The target is a DUF2652 domain-containing protein from Flavobacteriales: MNISHSAQDILHRYRNEAGAIKAEQGLILIPDVSGFTDFVPSICIEAGSYILRELLMAIMDSNRLGMKVSEVEGDAVLFYKFGLPPQIDLIIEQYEIMLKNFREKLDAIESLIDRKLNLSLKLVAHYGLFAEYAVGGFSKLYGNAVVQSHCLLKNTIQSSTYVLFTSELLNCSGSDRSFASEESYSYIDYKNRNLA

The starting binder: MSRRERRREILRRIRELVDRDGFRNWPAIILLLYELSKDDDASLDKRREDGRLFVRLRYEDDGRRVVILYVVDEDGKSARLVEED

Here is the predicted structure of the unmutated complex.
Amino acid sequence: MNISHSAQDILHRYRNEAGAIKAEQGLILIPDVSGFTDFVPSICIEAGSYILRELLMAIMDSNRLGMKVSEVEGDAVLFYKFGLPPQIDLIIEQYEIMLKNFREKLDAIESLIDRKLNLSLKLVAHYGLFAEYAVGGFSKLYGNAVVQSHCLLKNTIQSSTYVLFTSELLNCSGSDRSFASEESYSYIDYKNRNLA
Amino acid sequence: MSRRERRREILRRIRELVDRDGFRNWPAIILLLYELSKDDDASLDKRREDGRLFVRLRYEDDGRRVVILYVVDEDGKSARLVEED
């Protein structure tokens, strides 16, 4: 087989770089602000960006599972942690802490500006194979698990306030709890739940 | 940055918002007033009376008491700034 020098250079680089990147099993956890698309045009940029920053900080400061942040994606935070998944009850507790602190911050802001903002928090938790790599000083994630997690943010759940678990995560973690289920995931709806 | 410099910068930002858009940006203005109120020598008081919103920021500047009062009408489209030494 005759391969040009340029093609061999590309193949050599690919082999070396592919060998340095390691795919590992891990948790992907994406809290996402419900109502963000309608929120952005409803308020001036200065107030909207201030409010979003405060809400995202409340979410990030609520991390109790030792997760890393890959990026903040507008109205969402991409958390990840390689290794064995936590038990589902710990993921549920993590969402509840995030939701509580989010609601407390939101209520304070709404009181200051005398306006209801119709914002809430949903969360997708997934477990699967992905790799971490660096681009321009950012830690990025690559793998089908990352794509699947983001796709699941767009779903048919009739709630703005829920925690969603993929079947992949549930199969590894187990739980005695009863969940609402779809074909590839289960969820708990918090729209009308009071948190302690 | 010193408390005095930070406070002056935030007050400058409020003036810029008012100059650009008047009080259409009241949510941004009140959030900046709230940032100023976090200092331990400052306070923010908000009260509704007769369909108007009275927002008063107080703080100390070099031994002088500064009071900034905004009065926001019921429709939220007009406000008045009052400064007192």

None of these binders has been made or tested, so structures and binding outcomes alike are predictions.

## Trial 1

Problem: The starting binder is our first reference. Does mutating its leucine 17 to glutamine, leucine 31 to tyrosine and lysine 38 to glutamate weaken predicted binding?

Solution: Yes, greatly. The binder's Leu31 nestles against target Ala47, Tyr50, Ile51 and Ile113, and its Leu17 meets target Glu46. The variant cannot be placed reliably. Tyrosine may crowd that hydrophobic patch, though no mutation is isolated.

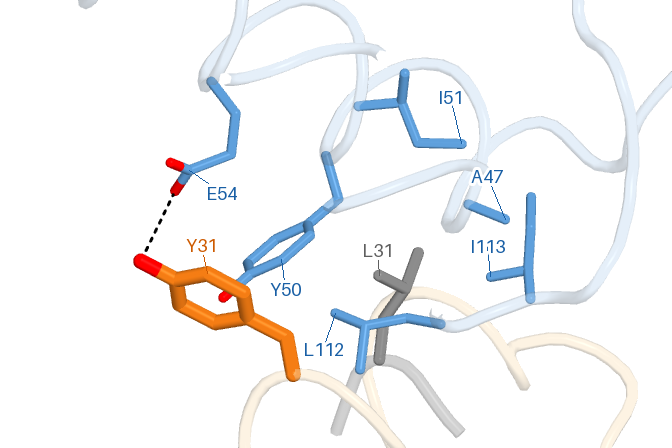
Leucine 31 to tyrosine, with the old side chain gray, the new one orange, and target residues including Ala47, Tyr50 and Ile51 blue. The close-ups each come from a single predicted structure, whose polar contacts are dashed; the description keeps to bonds found in a majority of the models.

## Trial 2

Problem: Assume we mutate glutamate 35 to aspartate and arginine 48 to leucine. Is binding predicted to drop?

Solution: Yes, sharply. In the reference, Glu35 hydrogen-bonds to target Tyr50, and Arg48 forms a salt bridge with target Asp114. Leucine cannot pair charges, which may matter, but no dependable complex emerges to inspect.

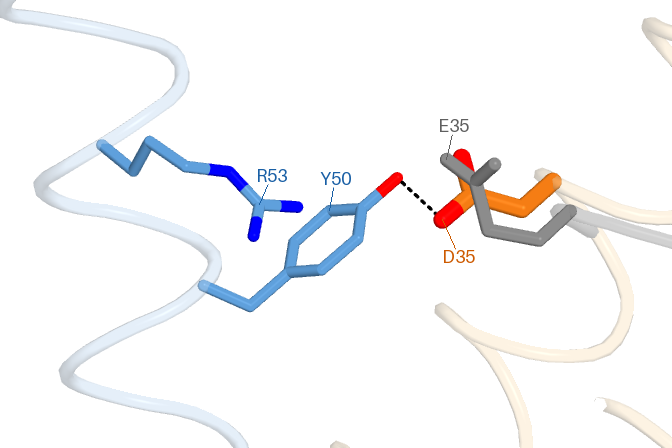
Glutamate 35 to aspartate, beside target Tyr50 and Arg53.

## Trial 3

Problem: Does mutating alanine 28 to tyrosine and leucine 53 to lysine weaken or strengthen predicted binding?

Solution: It strengthens it, and this becomes the reference. Binder Tyr28 meets target Glu46 and Ala47 as alanine does, probably covering more surface. Binder Lys53 adds a salt bridge to target Asp114, where leucine has no lasting contact. Either mutation could be responsible.

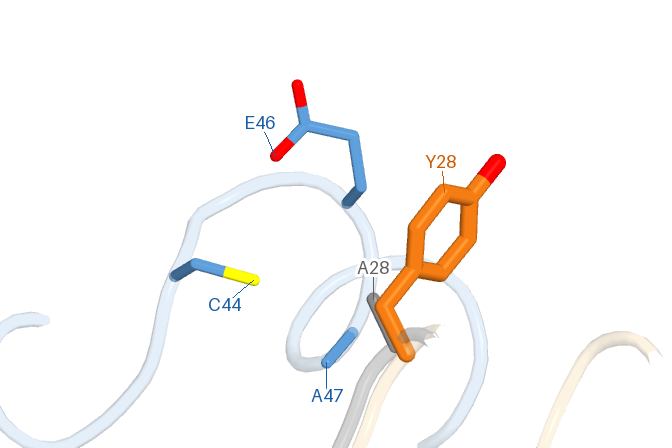
Alanine 28 to tyrosine, beside target Cys44, Glu46 and Ala47.

## Trial 4

Problem: Is it true that mutating asparagine 25 to histidine, glutamate 35 to serine and leucine 44 to glutamate leaves predicted binding unaffected?

Solution: No, it falls steeply. Binder Asn25 and Leu44 only graze the target, whereas Glu35 engages target Tyr50 and bridges to target Arg53. Serine probably cannot do both, although the variant's placement is uncertain.

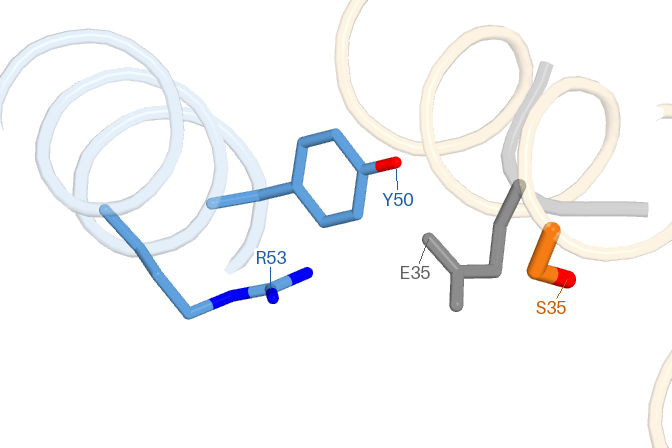
Glutamate 35 to serine, overlaid on the reference's pose, with target Tyr50 and Arg53.

## Trial 5

Problem: If we mutate leucine 31 to phenylalanine and lysine 38 to isoleucine, do we lose affinity?

Solution: Yes, predicted affinity plunges, and no convincing complex forms. Isoleucine cannot keep binder Lys38's salt bridge to target Glu54, and a ring may again be too bulky for Leu31's place.

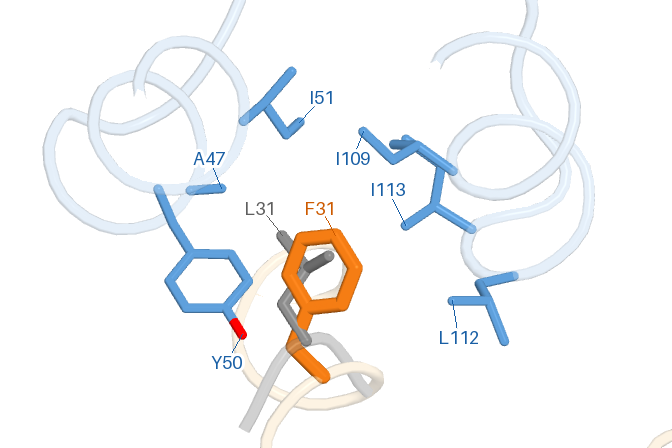
Leucine 31 to phenylalanine, among target Ala47, Tyr50, Ile51 and Ile113.

## Trial 6

Problem: Does mutating tyrosine 34 to leucine, lysine 38 to isoleucine and lysine 46 to tyrosine weaken modelled binding?

Solution: Yes, severely. Binder Tyr34 lies against target Tyr50 and Leu112 and hydrogen-bonds to Lys105. The two replaced lysines pair with target Glu54 and Asp114. Losing these polar links together may be costly, but the new contacts are unresolved.

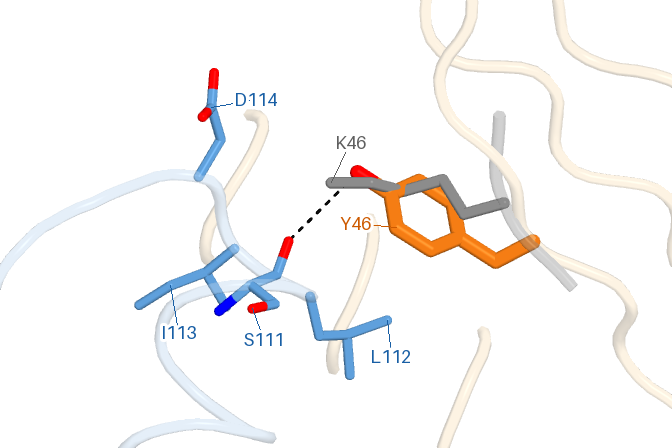
Lysine 46 to tyrosine, beside target Ser111 through Asp114.

## Trial 7

Problem: Suppose we mutate tyrosine 34 to glutamate, lysine 38 to glycine and lysine 46 to isoleucine. Is binding predicted to drop?

Solution: Yes, it is. Binder Glu34 retains only target Leu112, Gly38 loses target Glu54, and Ile46 gives up lysine's bonds to the target's backbone and Asp114. Binder Glu35 also stops packing against target Tyr50. Glycine may additionally loosen the binder's second helix.

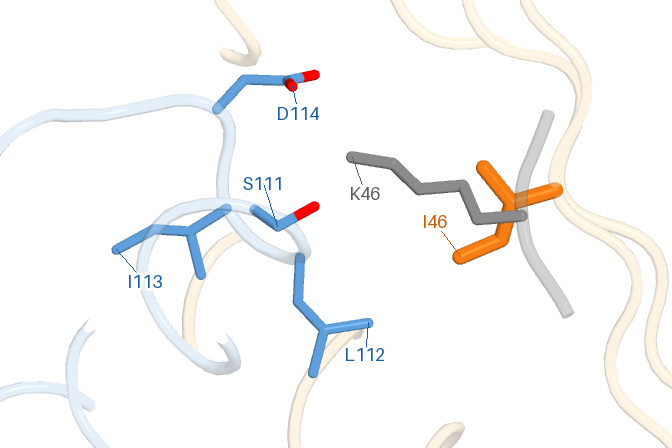
Lysine 46 to isoleucine, beside target Ser111 through Asp114.

## Trial 8

Problem: Does mutating tyrosine 34 to asparagine and lysine 53 to histidine weaken or strengthen binding?

Solution: Neither; predicted binding is about level, so the reference stays. Binder Asn34 keeps target Leu112 but loses Tyr50 and Lys105, while binder His53 holds target Asp114 by a hydrogen bond instead of a salt bridge. The tyrosine ring seems dispensable here.

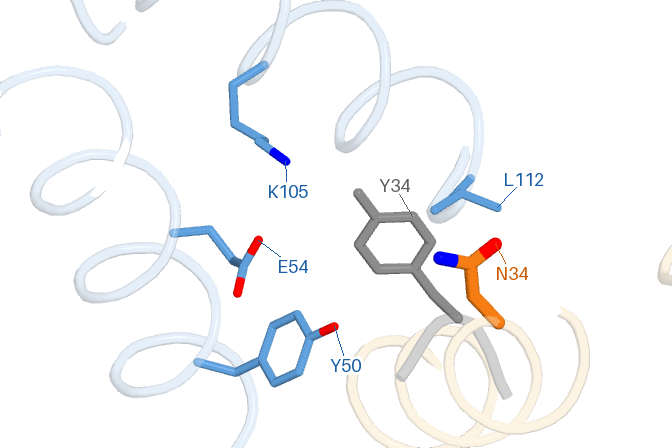
Tyrosine 34 to asparagine, with target Tyr50, Lys105 and Leu112.

## Trial 9

Problem: Is it true that mutating glutamate 35 to arginine and lysine 46 to leucine leaves binding unchanged?

Solution: No, a large drop is predicted, with no trustworthy bound structure. Binder Glu35 attracts target Arg53, which arginine would probably repel. Leucine also cannot reproduce binder Lys46's hydrogen bonds to the backbone of target Ser111 and Leu112.

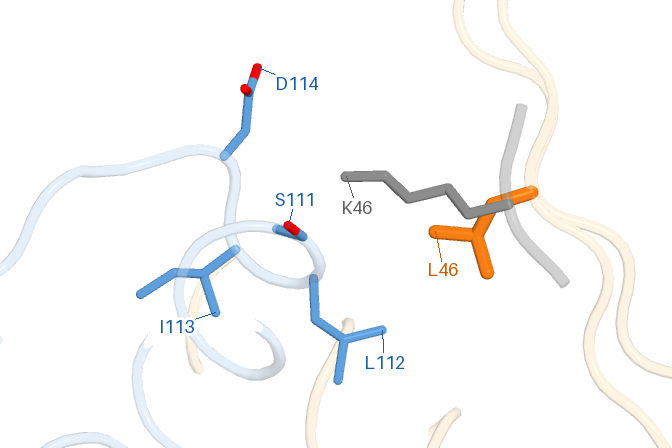
Lysine 46 to leucine, beside target Ser111 through Asp114.

## Trial 10

Problem: If we mutate proline 27 to glutamate, glutamate 35 to aspartate and aspartate 75 to glutamate, do we lose affinity?

Solution: No, predicted affinity is roughly kept, and the reference stands. Binder Glu27 gains a salt bridge to target Arg115, which proline only brushes. The shorter Asp35 keeps target Tyr50 but loses Arg53, so gain and loss may cancel. Binder position 75 makes no lasting contact.

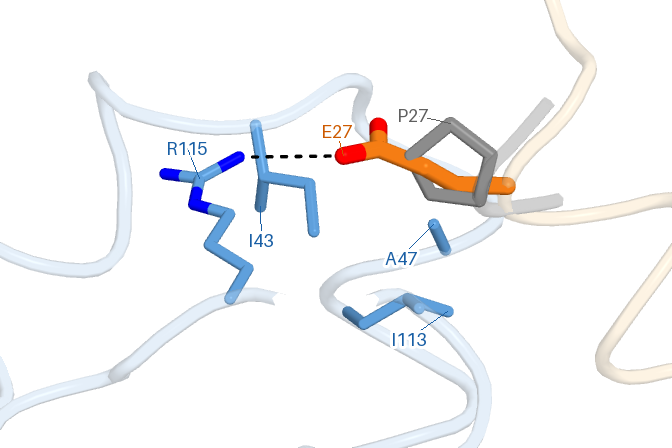
Proline 27 to glutamate, with target Ile43, Ile113 and Arg115.

## Trial 11

Problem: Does mutating proline 27 to histidine, leucine 31 to tyrosine and glutamate 35 to isoleucine weaken computed binding?

Solution: Yes, drastically, and the binder finds no clear placement. Its Leu31 and Glu35 both rest on target Tyr50 in the reference. Enlarging one and making the other nonpolar plausibly disrupts that shared site.

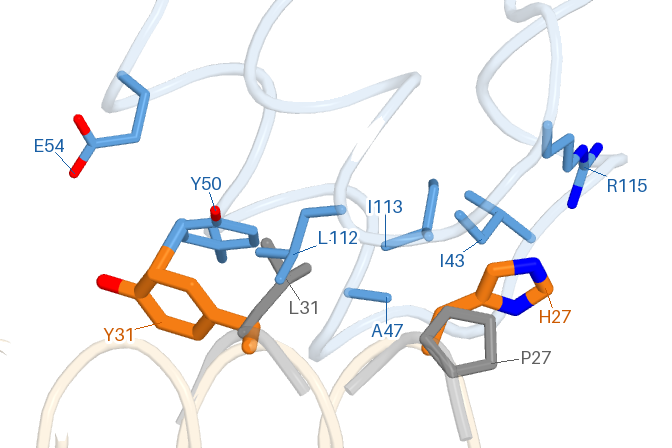
Leucine 31 to tyrosine and proline 27 to histidine, with target Ile43, Tyr50 and Ile113.

## Trial 12

Problem: Assume we mutate proline 27 to glutamate and glutamate 35 to tryptophan. Is binding predicted to drop?

Solution: Yes, heavily, with no reliable complex. Since trial 10 tolerates binder Glu27, suspicion falls on tryptophan, which is bulky beside target Tyr50 and offers target Arg53 no negative charge.

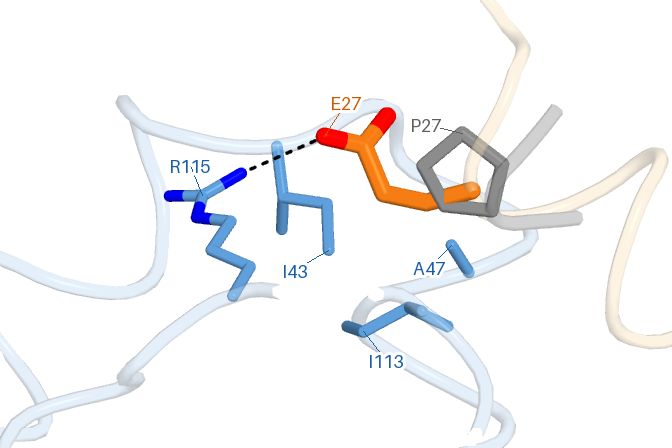
Proline 27 to glutamate, near target Ile43, Ala47 and Arg115.

## Trial 13

Problem: Does mutating glutamate 9 to alanine and lysine 46 to asparagine weaken or strengthen predicted binding?

Solution: It strengthens it, and both mutations enter the reference. Binder Asn46 gives up the bridge to target Asp114 but hydrogen-bonds to Ser111. Binder Lys53 now reaches that serine's backbone and joins binder Leu44 against target Leu112. The smaller asparagine may let its neighbours settle closer, though binder Ala9 could help without touching the target.

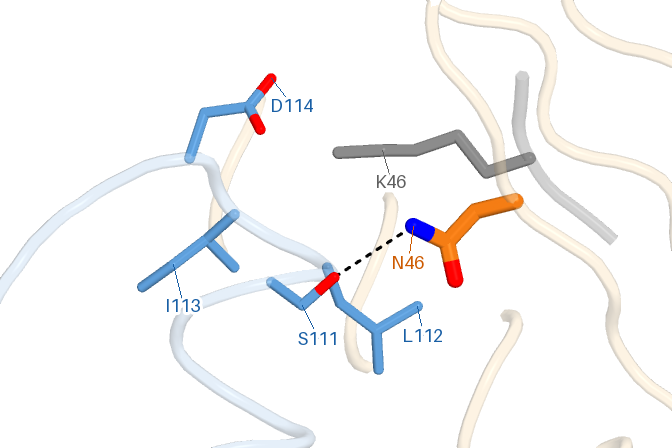
Lysine 46 to asparagine, beside target Ser111 through Asp114.

## Trial 14

Problem: Is it true that mutating aspartate 21 to asparagine and proline 27 to glutamate leaves binding unaffected?

Solution: No, predicted binding rises, giving a new reference. Binder Glu27 keeps proline's contact with target Ile113 and adds Ile43 and a salt bridge to Arg115. Unlike in trial 10, binder Glu35 remains, perhaps letting the benefit show. Binder Asn21 lacks a stable contact but could still contribute.

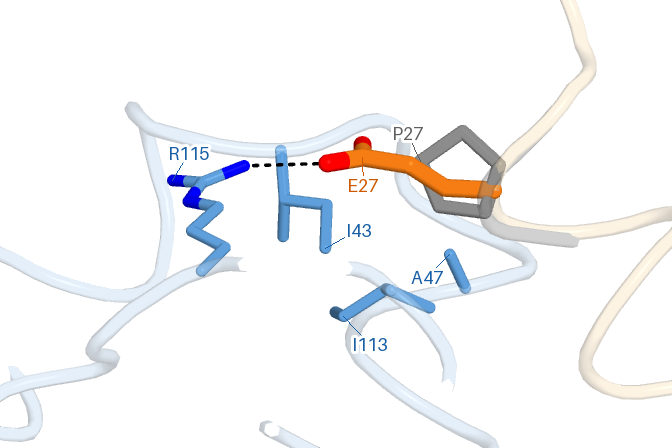
Proline 27 to glutamate, among target Ile43, Ile113 and Arg115.

## Trial 15

Problem: If we mutate isoleucine 30 to methionine and lysine 38 to asparagine, do we lose affinity?

Solution: Yes, a large loss is predicted. Binder Ile30 presses on target Leu112, and Lys38 pairs with target Glu54. Flexible methionine may fit less well and asparagine lacks the charge, but the modelled complex is too uncertain to tell.

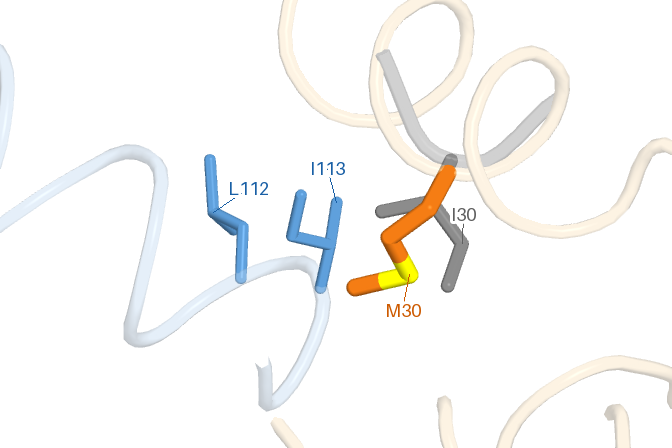
Isoleucine 30 to methionine, beside target Leu112 and Ile113.

## Trial 16

Problem: Does mutating glutamate 27 to valine and tyrosine 28 to alanine weaken predicted binding?

Solution: Yes, greatly. Binder Val27 keeps target Ile113 but loses Ile43 and Arg115, while binder Ala28 merely skims target Cys44, Glu46 and Ala47. This suggests the original pair matters, without separating their roles.

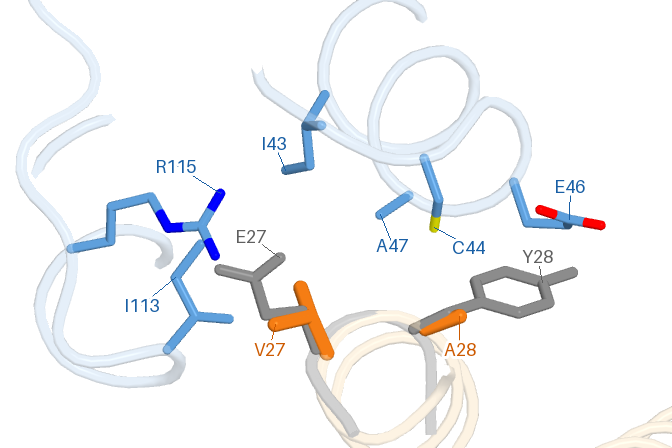
Glutamate 27 to valine and tyrosine 28 to alanine, with target Ile43, Glu46, Ala47 and Arg115.

## Trial 17

Problem: Suppose we mutate aspartate 40 to proline, arginine 65 to glutamate and glutamate 74 to lysine. Is binding predicted to drop?

Solution: No, it is predicted to rise, and all three mutations are kept. Lys74, in a binder loop, forms a salt bridge with target Asp114 that glutamate cannot make. That is the likeliest cause, though binder Pro40 and Glu65, which lack lasting target contacts, might act indirectly.

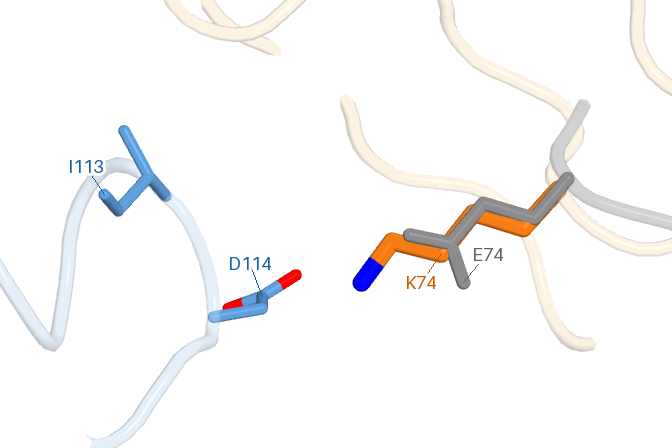
Glutamate 74 to lysine, beside target Ile113 and Asp114.

## What the target wants

The best design combines the mutations of trials 3, 13, 14 and 17, and is predicted to bind far better than the start: MSRRERRRAILRRIRELVDRNGFRNWEYIILLLYELSKDPDASLDNRREDGRKFVRLRYEDDGREVVILYVVDKDGKSARLVEED

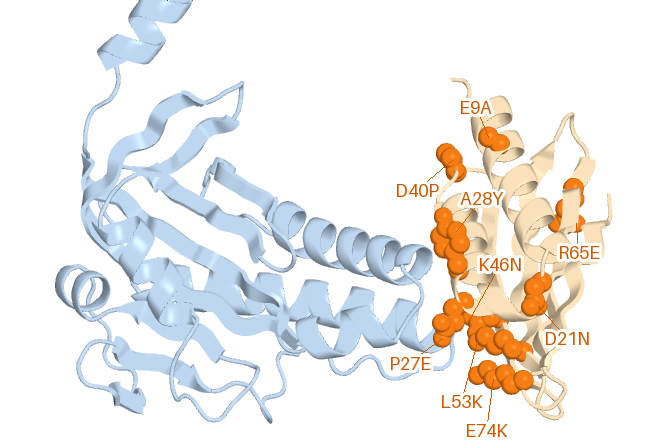
The final complex, with the target pale blue, the binder pale orange and mutated side chains as orange spheres.

The predictions favor an interface carried by the binder's second helix. Aliphatic Ile30 and Leu31 cover the target's hydrophobic patch of Ala47, Tyr50, Ile51, Leu112 and Ile113, flanked by binder Tyr28 and the apparently more replaceable Tyr34. Around them, binder Glu27, Glu35 and Lys38 complement target Arg115, Arg53 and Glu54, respectively. Beyond the helix, the predictions favor binder lysines at 53 and 74 facing target Asp114, with a small polar asparagine at 46.

They disfavor aromatic rings at binder position 31, non-acidic residues at 35, replacing Lys38, and shrinking 27 and 28 together. Each of these lessons is an inference, because every trial changes several residues at once.